# Side-chain replacements in an antibody Fv against a bacterial cold-shock protein

The starting design is an antibody Fv modelled against a bacterial cold-shock protein, with its heavy chain mainly on charged loops and its light chain reaching across neighbouring strands.

Target: MSTGTVKFFSETKGFGFITPSEGKDLFFHVSQIQGHEPRDGDKVEFEVGESQKGPCAINVQVVD

Starting design: VH: EVQLVQSGAEVKKPGESLKISCKGSGYTFTNYKIGWVRQMPGKGLEWMGMIDNYDSRTYYSEKFKVQVTISADKSISTAYLQWSSLKASDTAMYYCARVSYSNGKLQYYWGQGTLVTVSS VL: DIVMTQTPLSLSVTPGQPASISCRSSQSLLGFLGNNLLHWYLQKPGQSPQLLIYEASNRDSGVPDRFSGSGSGTDFTLKISRVEAEDVGVYYCMQSEERPLTFGQGTKVEIK

Computed backbone of the complex, before any changes:
């Protein structure tokens, strides 16, 4: 389980990027969000998954 | 168990206002989104928009953005679809739905539908 | 918006015979994880829609194995190997790749 901060989330397109505590920004799709949708700057927990274009975030959850 | 119970059928005249409801139970209402889907008589399904019940953020498909208002009352776990001035072309079945992913599987829960008839 | 086009719009099928429904999207539904964000629903007469196939090819729990989905990218197919009376209704494809979520026009399947 990794942590990071939402860099942005596009409600219109249903995707965003997370800036993890370590490493490069990770793409995530709205289908990987658990619970309510994040806002820019929200703290999140997630897992690092593999995409066809490299690492991405999956099972993304906003944490308080 | 998760249930979405919608308000009853409506018969209205053009120009009248209307607010129909969708009450969620069996889950934490504020943790999920409610979407609205229109089905005109003899036609297919159209996604109208949704509300995130955590903070009441709404998203509308462009087609419906100025035609309806989506809202919710968290205190009674209820989402609403509202028209300020109905047209005959608003005659349709309206479904609410909670559509989300869980453990990689698309999960959905549909209300039973609310028939809205608008005629002169 | 992603436009979903189903063909045919209507099928009249002899019981026990196969049926095939095509769904084409205006842009790729292949998701970032290599999964196709295309789903099939059945709306039986007088009922709310129910999920049959998720992510192009996975049957939902309790869906008979005579239903199968295939395809990738922009072209998808739902097949019913032997149509039964309980399969009557309108079949919709739906995409969840981007917002707004969009449905095909529906394919009405009936028994002749």
């Amino acid at each position: 389980m990794s942590t990071g901060t939402v860099k942005f989330f596009s409600e219109t397109k249903g995707f965003g990027f997370i800036t993890p505590s370590e490493g490069k920004d990770l793409f995530f799709h709205v289908s990987q969000i658990q619970g309510h949708e994040p806002r820019d700057g929200d703290k999140v927990e997630f897992e690092v998954g593999e995409s066809q274009k490299g690492p991405c975030a999956i099972n993304v959850q906003v944490v308080d | 168990e998760v249930q979405l119970v919608q308000s009853g059928a409506e018969v209205k005249k053009p120009g009248e206002s209307l607010k129909i409801s969708c009450k969620g139970s069996g889950y934490t209402f504020t943790n999920y989104k409610i979407g609205w889907v229109r089905q005109m008589p003899g036609k297919g399904l159209e996604w109208m928009g949704m509300i995130d019940n955590y903070d009441s953020r709404t998203y509308y498909s462009e087609k419906f953005k100025v035609q309806v208002t989506i809202s919710a009352d968290k205190s009674i776990s209820t989402a609403y679809l509202q028209w300020s001035s109905l047209k005959a072309s608003d005659t349709a079945m309206y479904y609410c739905a909670r559509v989300s992913y869980s453990n990689g599987k698309l999960q959905y829960y549909w209300g039973q539908g609310t028939l809205v008839t608008v005629s002169s | 918006d992603i436009v979903m086009t189903q063909t045919p719009l209507s099928l009249s099928v002899t019981p026990g015979q196969p049926a095939s429904i095509s769904c084409r999207s205006s842009q790729s539904l292949l998701g970032f994880l290599g999964n196709n964000l295309l789903h099939w629903y059945l709306q039986k007469p007088g009922q709310s829609p129910q999920l049959l196939i998720y992510e192009a090819s996975n049957r939902d729990s309790g869906v008979p194995d005579r239903f199968s989905g295939s395809g990738s990218g922009t072209d998808f197919t739902l097949k019913i190997s032997r149509v039964e009376a309980e399969d009557v209704g309108v079949y919709y494809c739906m995409q969840s790749e981007e917002r707004p979520l969009t449905f095909g026009q529906g394919t009405k399947v009936e028994i002749k």

All structures and changes in binding described here come from computation, with none measured. Numbering is sequential along each chain and follows no antibody scheme.

Heavy-chain K33 and light-chain R99 form salt bridges with target E37, while heavy-chain D55 pairs with target R39 and heavy-chain R57 with target E11. Heavy-chain D52 and Y54 lie against target H36, and light-chain F32 rests on target F27, S51 and C56. Each step begins from the best design so far, and replacements carry forward only where stated.

Step 1. Heavy-chain Y54T + Y101R + light-chain F32L replaces aromatic rings that touch, respectively, target H36, target S31 and the patch around target F27. The variant is predicted to underperform the starting design. It has no reliable pose, so lost ring packing is only a possible explanation.

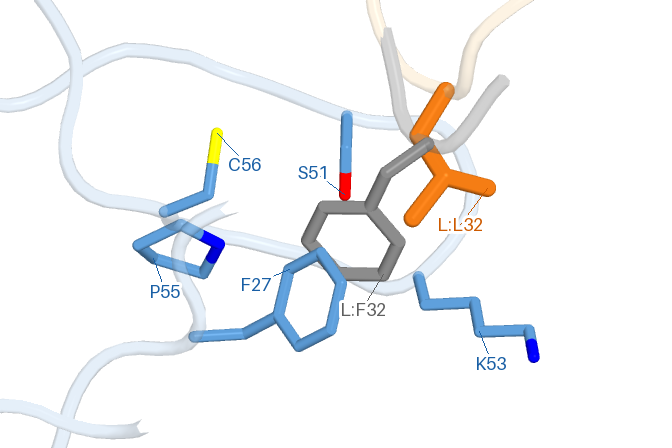
Light-chain F32L beside target F27, S51, K53, P55 and C56, with the old side chain gray, the new one orange and the target's residues blue. These views use one predicted model apiece and draw its polar contacts as dashes; the description keeps to bonds found in a majority of the models.

Step 2. Heavy-chain Q107K changes a CDR-H3 residue with no consistent target contact. Predicted affinity stays about the same. The lysine also makes no lasting contact, which probably explains why its charge matters little.

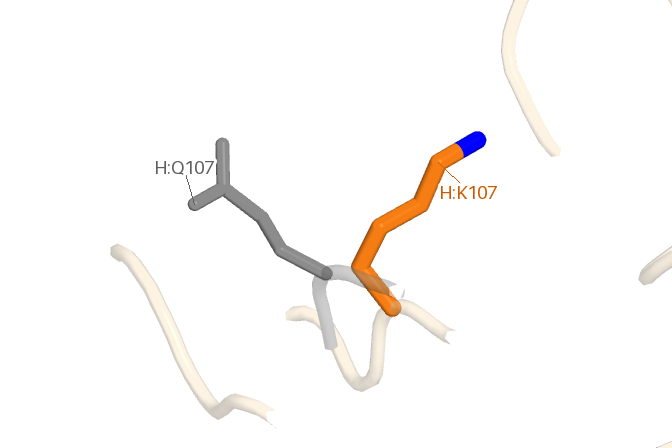
Heavy-chain Q107K, with no target residue near enough to draw.

Step 3. Heavy-chain D55E + light-chain E98K lengthens the partner of target R39 and reverses a charge that grazes target K13. Computed binding more or less stays put. Neither new residue holds a contact, and the pose shifts, bringing heavy-chain N31 and Y32 against target H36 and heavy-chain K33 against target E11. This packing may offset the lost salt bridge and hydrogen bonds.

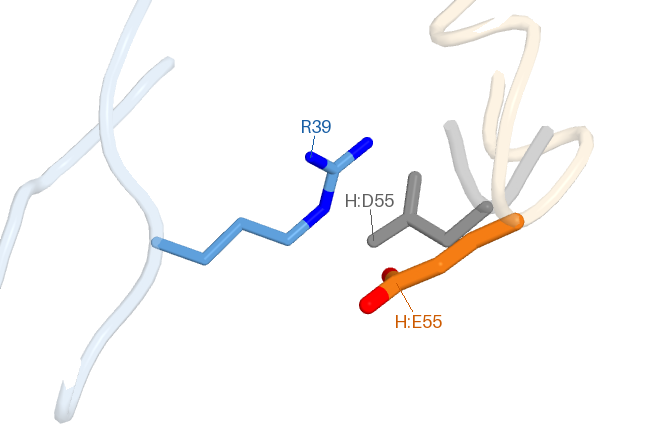
Heavy-chain D55E near target R39, with the old binder laid onto the new pose.

Step 4. Heavy-chain Y59F + light-chain L37F removes a hydroxyl from a ring on target T12 and enlarges a residue that only just reaches target H29. On this prediction, binding would be stronger, and both replacements are kept. Heavy-chain F59 touches target E11 and T12, while light-chain F37 settles against target H29 and S31. The larger side chain plausibly fills a gap, although neither replacement is tested alone.

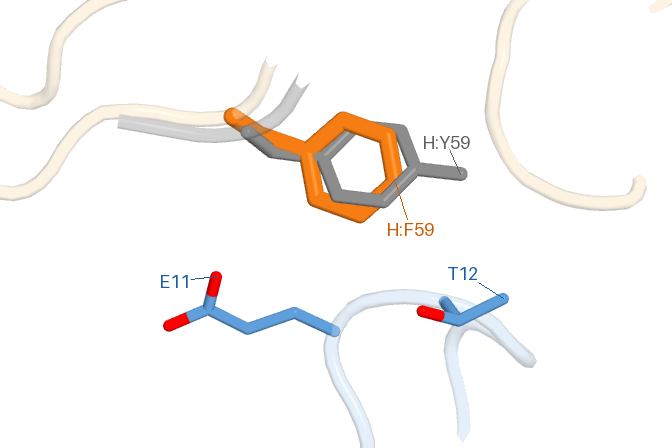
Heavy-chain Y59F beside target E11 and T12.

Step 5. Heavy-chain Y54H changes the ring lying against target H36. Per the model, this probably does not alter affinity. Histidine keeps the contact, suggesting that a smaller ring suffices.

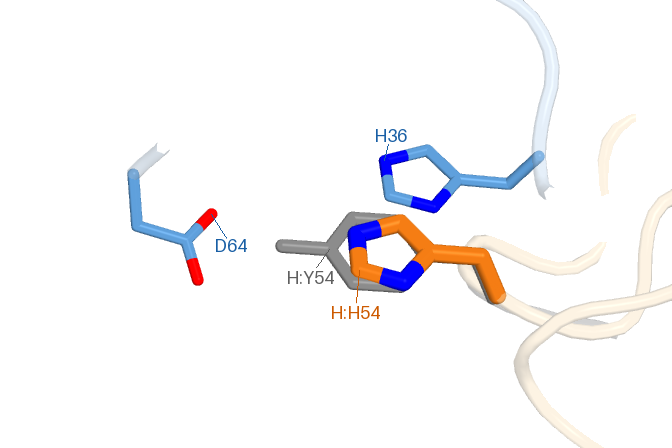
Heavy-chain Y54H with target H36 and D64.

Step 6. Light-chain R99N replaces the CDR-L3 arginine that pairs with target E37 and shares a backbone hydrogen bond with target T12. The prediction flags it as probably looser than the best design so far. Asparagine keeps that bond and adds one to the backbone of target E11, but the salt bridge disappears, as do hydrogen bonds from heavy-chain D52 and R57 to target E37. The positive charge probably helps anchor this loop.

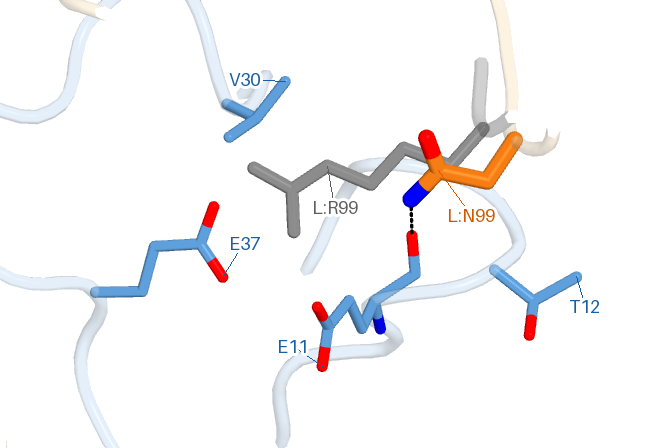
Light-chain R99N among target E11, T12, V30 and E37.

Step 7. Heavy-chain V99E puts an acid at a CDR-H3 position without regular target contact. The variant is predicted to outperform the best design so far and is carried forward. The glutamate has no stable contact either, although heavy-chain Y101 now reaches target V30. An effect on loop shape is possible, but the contacts do not clearly explain the gain.

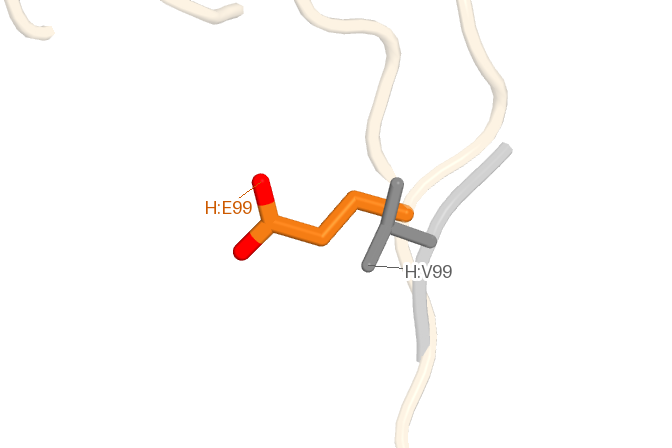
Heavy-chain V99E, with no target residue within drawing range.

Step 8. Heavy-chain N31Q + N103D changes residues that skim the target, the first at G35 and H36 and the second at Q32 and N59. Predicted affinity is essentially unchanged. Heavy-chain Q31 bonds to target H36 through the backbone, as asparagine did initially, and heavy-chain D103 remains peripheral. Neither side chain appears to contribute much.

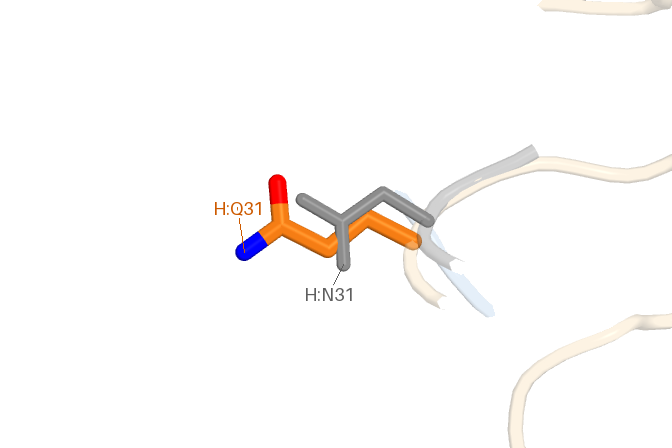
Heavy-chain N31Q, with no target residue close enough to show.

Step 9. Heavy-chain D55N + G104F + light-chain F37L neutralizes the partner of target R39, enlarges a glycine beside target S31 and Q32, and removes the ring on target H29 and S31. Modelled binding drops sharply, and no dependable pose emerges. Lost charge pairing, crowding at the former glycine and reduced packing could each contribute.

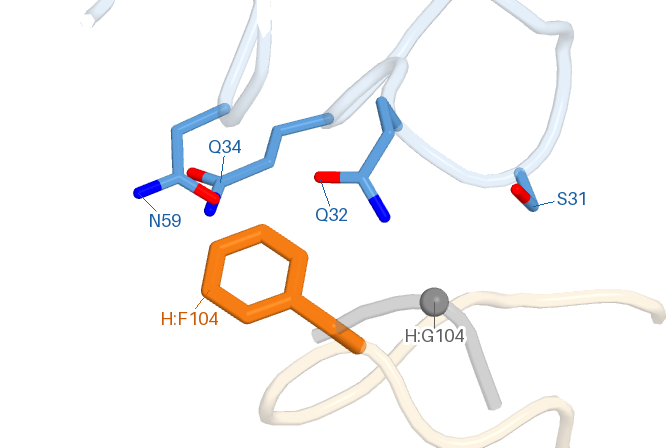
Heavy-chain G104F with target S31, Q32, Q34 and N59.

Step 10. Heavy-chain F59Y + light-chain F32Y adds hydroxyls to the ring on target E11 and T12 and to the ring on target F27, S51, K53 and C56. On this prediction, binding would be little different. Heavy-chain Y59 hydrogen-bonds to target T12, and light-chain Y32 to the backbone of target H29 and A57. These bonds may only repay the cost of taking polar groups out of water.

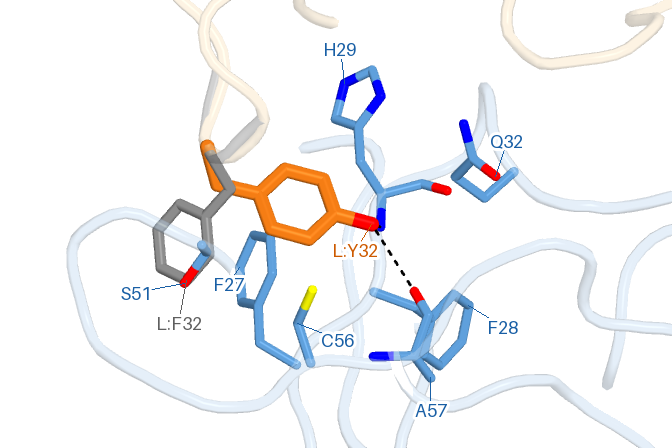
Light-chain F32Y among target F27, F28, H29, S51, C56 and A57.

Step 11. Heavy-chain D52T + N103D + light-chain L33T alters an aspartate touching target H36 and bonding to the backbone of target E37, an asparagine near target Q32 and N59, and a leucine on target I58. Per the model, this probably lowers affinity greatly. Both threonines make only glancing contact, and heavy-chain D103 holds none. Since N103D was tolerated in step 8, the lost hydrogen bond and packing are the likelier causes.

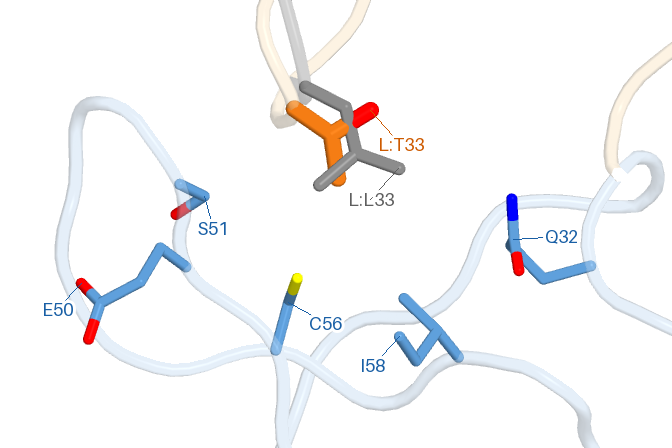
Light-chain L33T near target Q32, E50, S51, C56 and I58.

Step 12. Heavy-chain Y54H again changes the ring on target H36, now with heavy-chain E99 present. The prediction flags it as probably indistinguishable from the best design so far. The contact persists, so the rings again appear interchangeable.

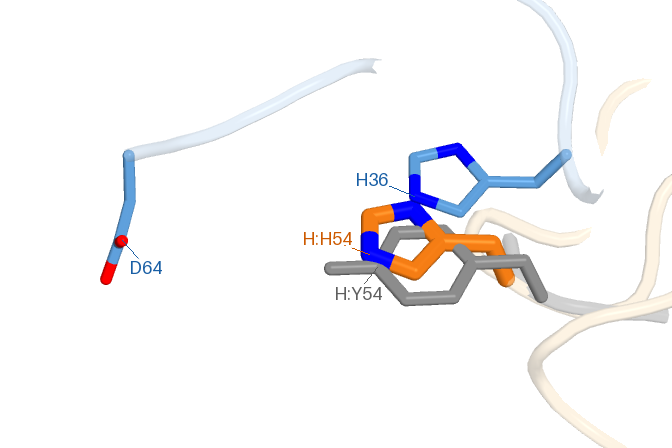
Heavy-chain Y54H beside target H36 and D64.

Step 13. Light-chain F32L + F37N + R99E removes the rings on the target's F27 and H29 patches and reverses the charge paired with target E37. The variant is predicted to underperform the best design so far by a wide margin. Its placement is uncertain, but repulsion from target E37 and lost aromatic packing are both plausible.

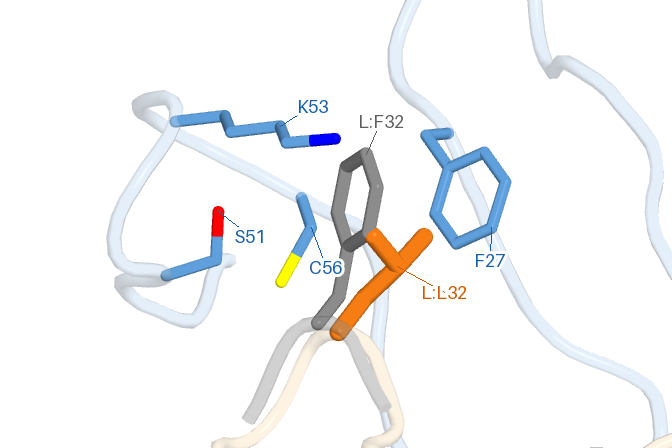
Light-chain F32L with target F27, S51, K53 and C56, the variant laid onto the earlier design's pose.

Step 14. Heavy-chain K33V + light-chain R99T replaces both positive partners of target E37. Predicted affinity goes down steeply. The model cannot place this variant reliably, but the result fits step 6 in suggesting that this acid needs a countercharge.

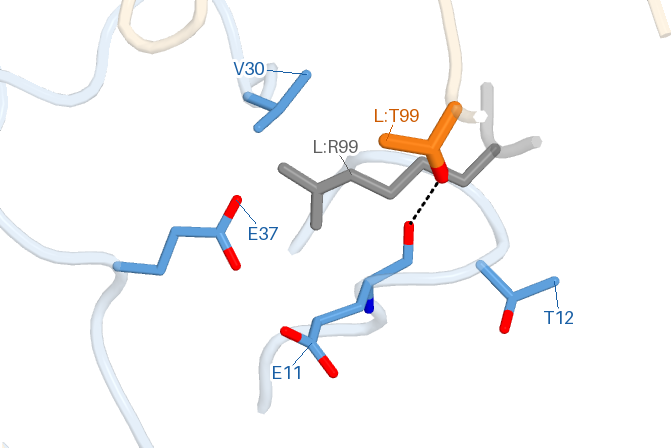
Light-chain R99T with target E11, T12, V30 and E37.

Step 15. Heavy-chain D52G + light-chain F32Y + R99H changes the aspartate on target H36 and E37, the ring on target F27, and the arginine paired with target E37. Computed binding falls a long way. The glycine loses contact and the histidine forms no salt bridge, while the tyrosine stays packed and bonds to the backbone of target H29. With F32Y tolerated in step 10, the losses around target E37 probably dominate.

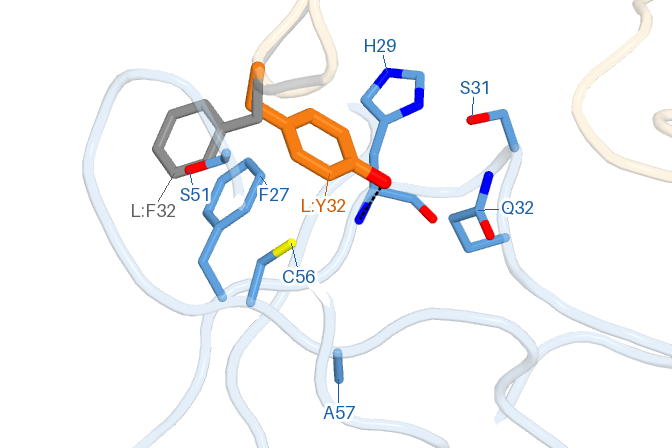
Light-chain F32Y beside target F27, H29, S51 and C56.

Step 16. Heavy-chain Y54Q + D55Q replaces the ring on target H36 and the acid paired with target R39. On this prediction, binding would be weaker. Heavy-chain Q54 stays against target H36 and adds a hydrogen bond, but heavy-chain Q55 only brushes the loop. The missing salt bridge may matter here because the compensating packing of step 3 does not appear, although losing the ring could also count.

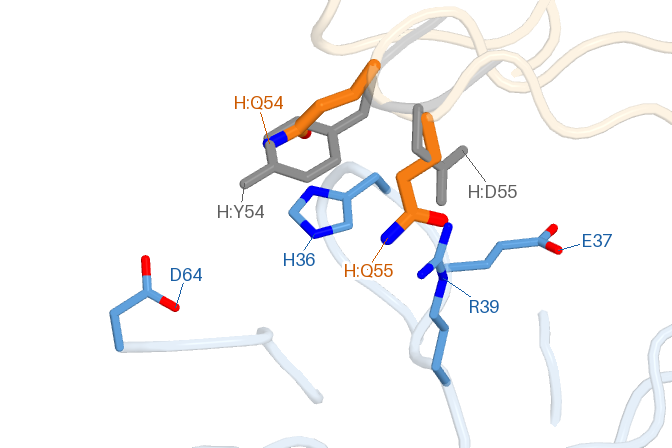
Heavy-chain Y54Q + D55Q with target H36, E37, R39 and D64.

Step 17. Heavy-chain Y54H + F59L + N103G shrinks the ring on target H36, the ring on target E11 and T12, and the asparagine skimming target Q32 and N59. Per the model, this probably boosts affinity greatly, and all three are kept. The histidine stays on target H36, the leucine retains target E11, and the glycine remains marginal. Heavy-chain N31 regains its backbone hydrogen bond with target H36. Y54H alone was neutral, which points to the other replacements or the combination, but the contacts do not explain so large a gain.

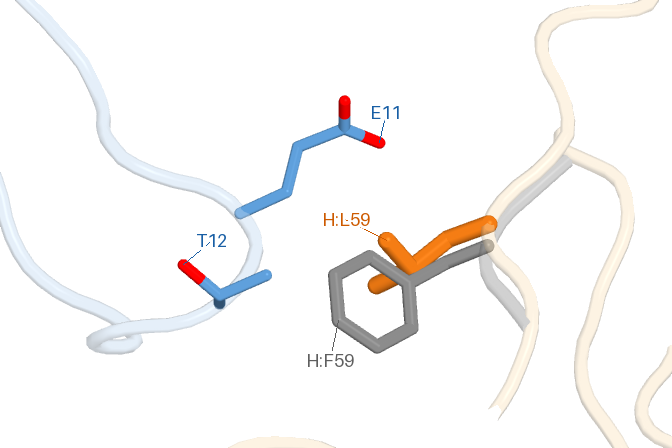
Heavy-chain F59L beside target E11 and T12.

Step 18. Heavy-chain D52Y + H54N replaces two residues on target H36, the first also bonded to the backbone of target E37. The prediction flags the pair as probably looser than the best design so far. The tyrosine lies on target E11 and E37 and hydrogen-bonds to the latter, while the asparagine bonds to target H36. However, heavy-chain N31 and R57 lose their bonds to the backbone of target H36 and P38, respectively, perhaps because the added bulk displaces the loop.

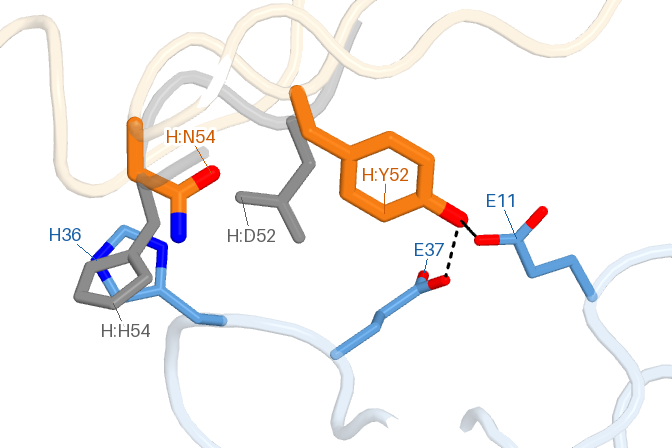
Heavy-chain D52Y + H54N with target E11, H36 and E37.

The best design overall comes from step 17 and carries heavy-chain Y54H + Y59L + V99E + N103G + light-chain L37F. It is predicted to bind far better than the starting design, through a confidently modelled interface.

Final design: VH: EVQLVQSGAEVKKPGESLKISCKGSGYTFTNYKIGWVRQMPGKGLEWMGMIDNHDSRTLYSEKFKVQVTISADKSISTAYLQWSSLKASDTAMYYCARESYSGGKLQYYWGQGTLVTVSS VL: DIVMTQTPLSLSVTPGQPASISCRSSQSLLGFLGNNFLHWYLQKPGQSPQLLIYEASNRDSGVPDRFSGSGSGTDFTLKISRVEAEDVGVYYCMQSEERPLTFGQGTKVEIK

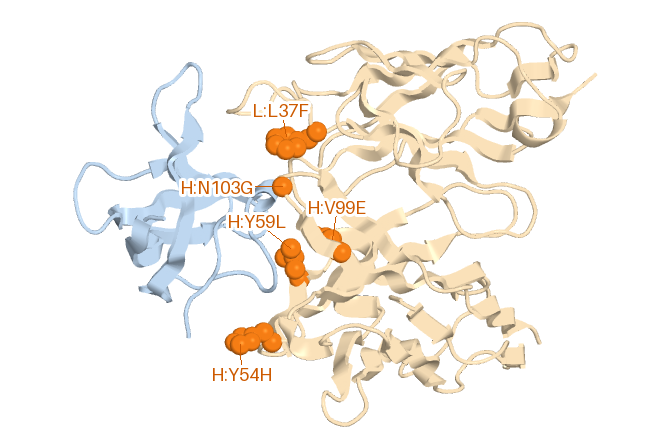
The final complex, with the target pale blue, the binder pale orange and side chains that differ from the start as orange spheres.

The predictions favor a binder that holds the target's H36 to R39 loop through complementary charges and backbone hydrogen bonds. This means long positive side chains at heavy-chain 33 and light-chain 99 for target E37, and aspartate at heavy-chain 52 despite the nearby like charge. Aspartate at heavy-chain 55 suits target R39, though one shifted pose manages without it. Heavy-chain R57 pairs with target E11 but is never varied. Among these positions, only light-chain 99 is tested alone.

For packing, the predictions favor aromatic rings at light-chain 32 and 37 against target F27 and H29, leucine at light-chain 33 against target I58, and histidine or tyrosine at heavy-chain 54. The favored heavy chain also has leucine at 59, glutamate at 99, tyrosine at 101 and glycine at 103 and 104. The predictions argue against removing the countercharges of target E37, shrinking the light-chain hydrophobic residues, or assuming that an extra hydrogen bond will strengthen binding.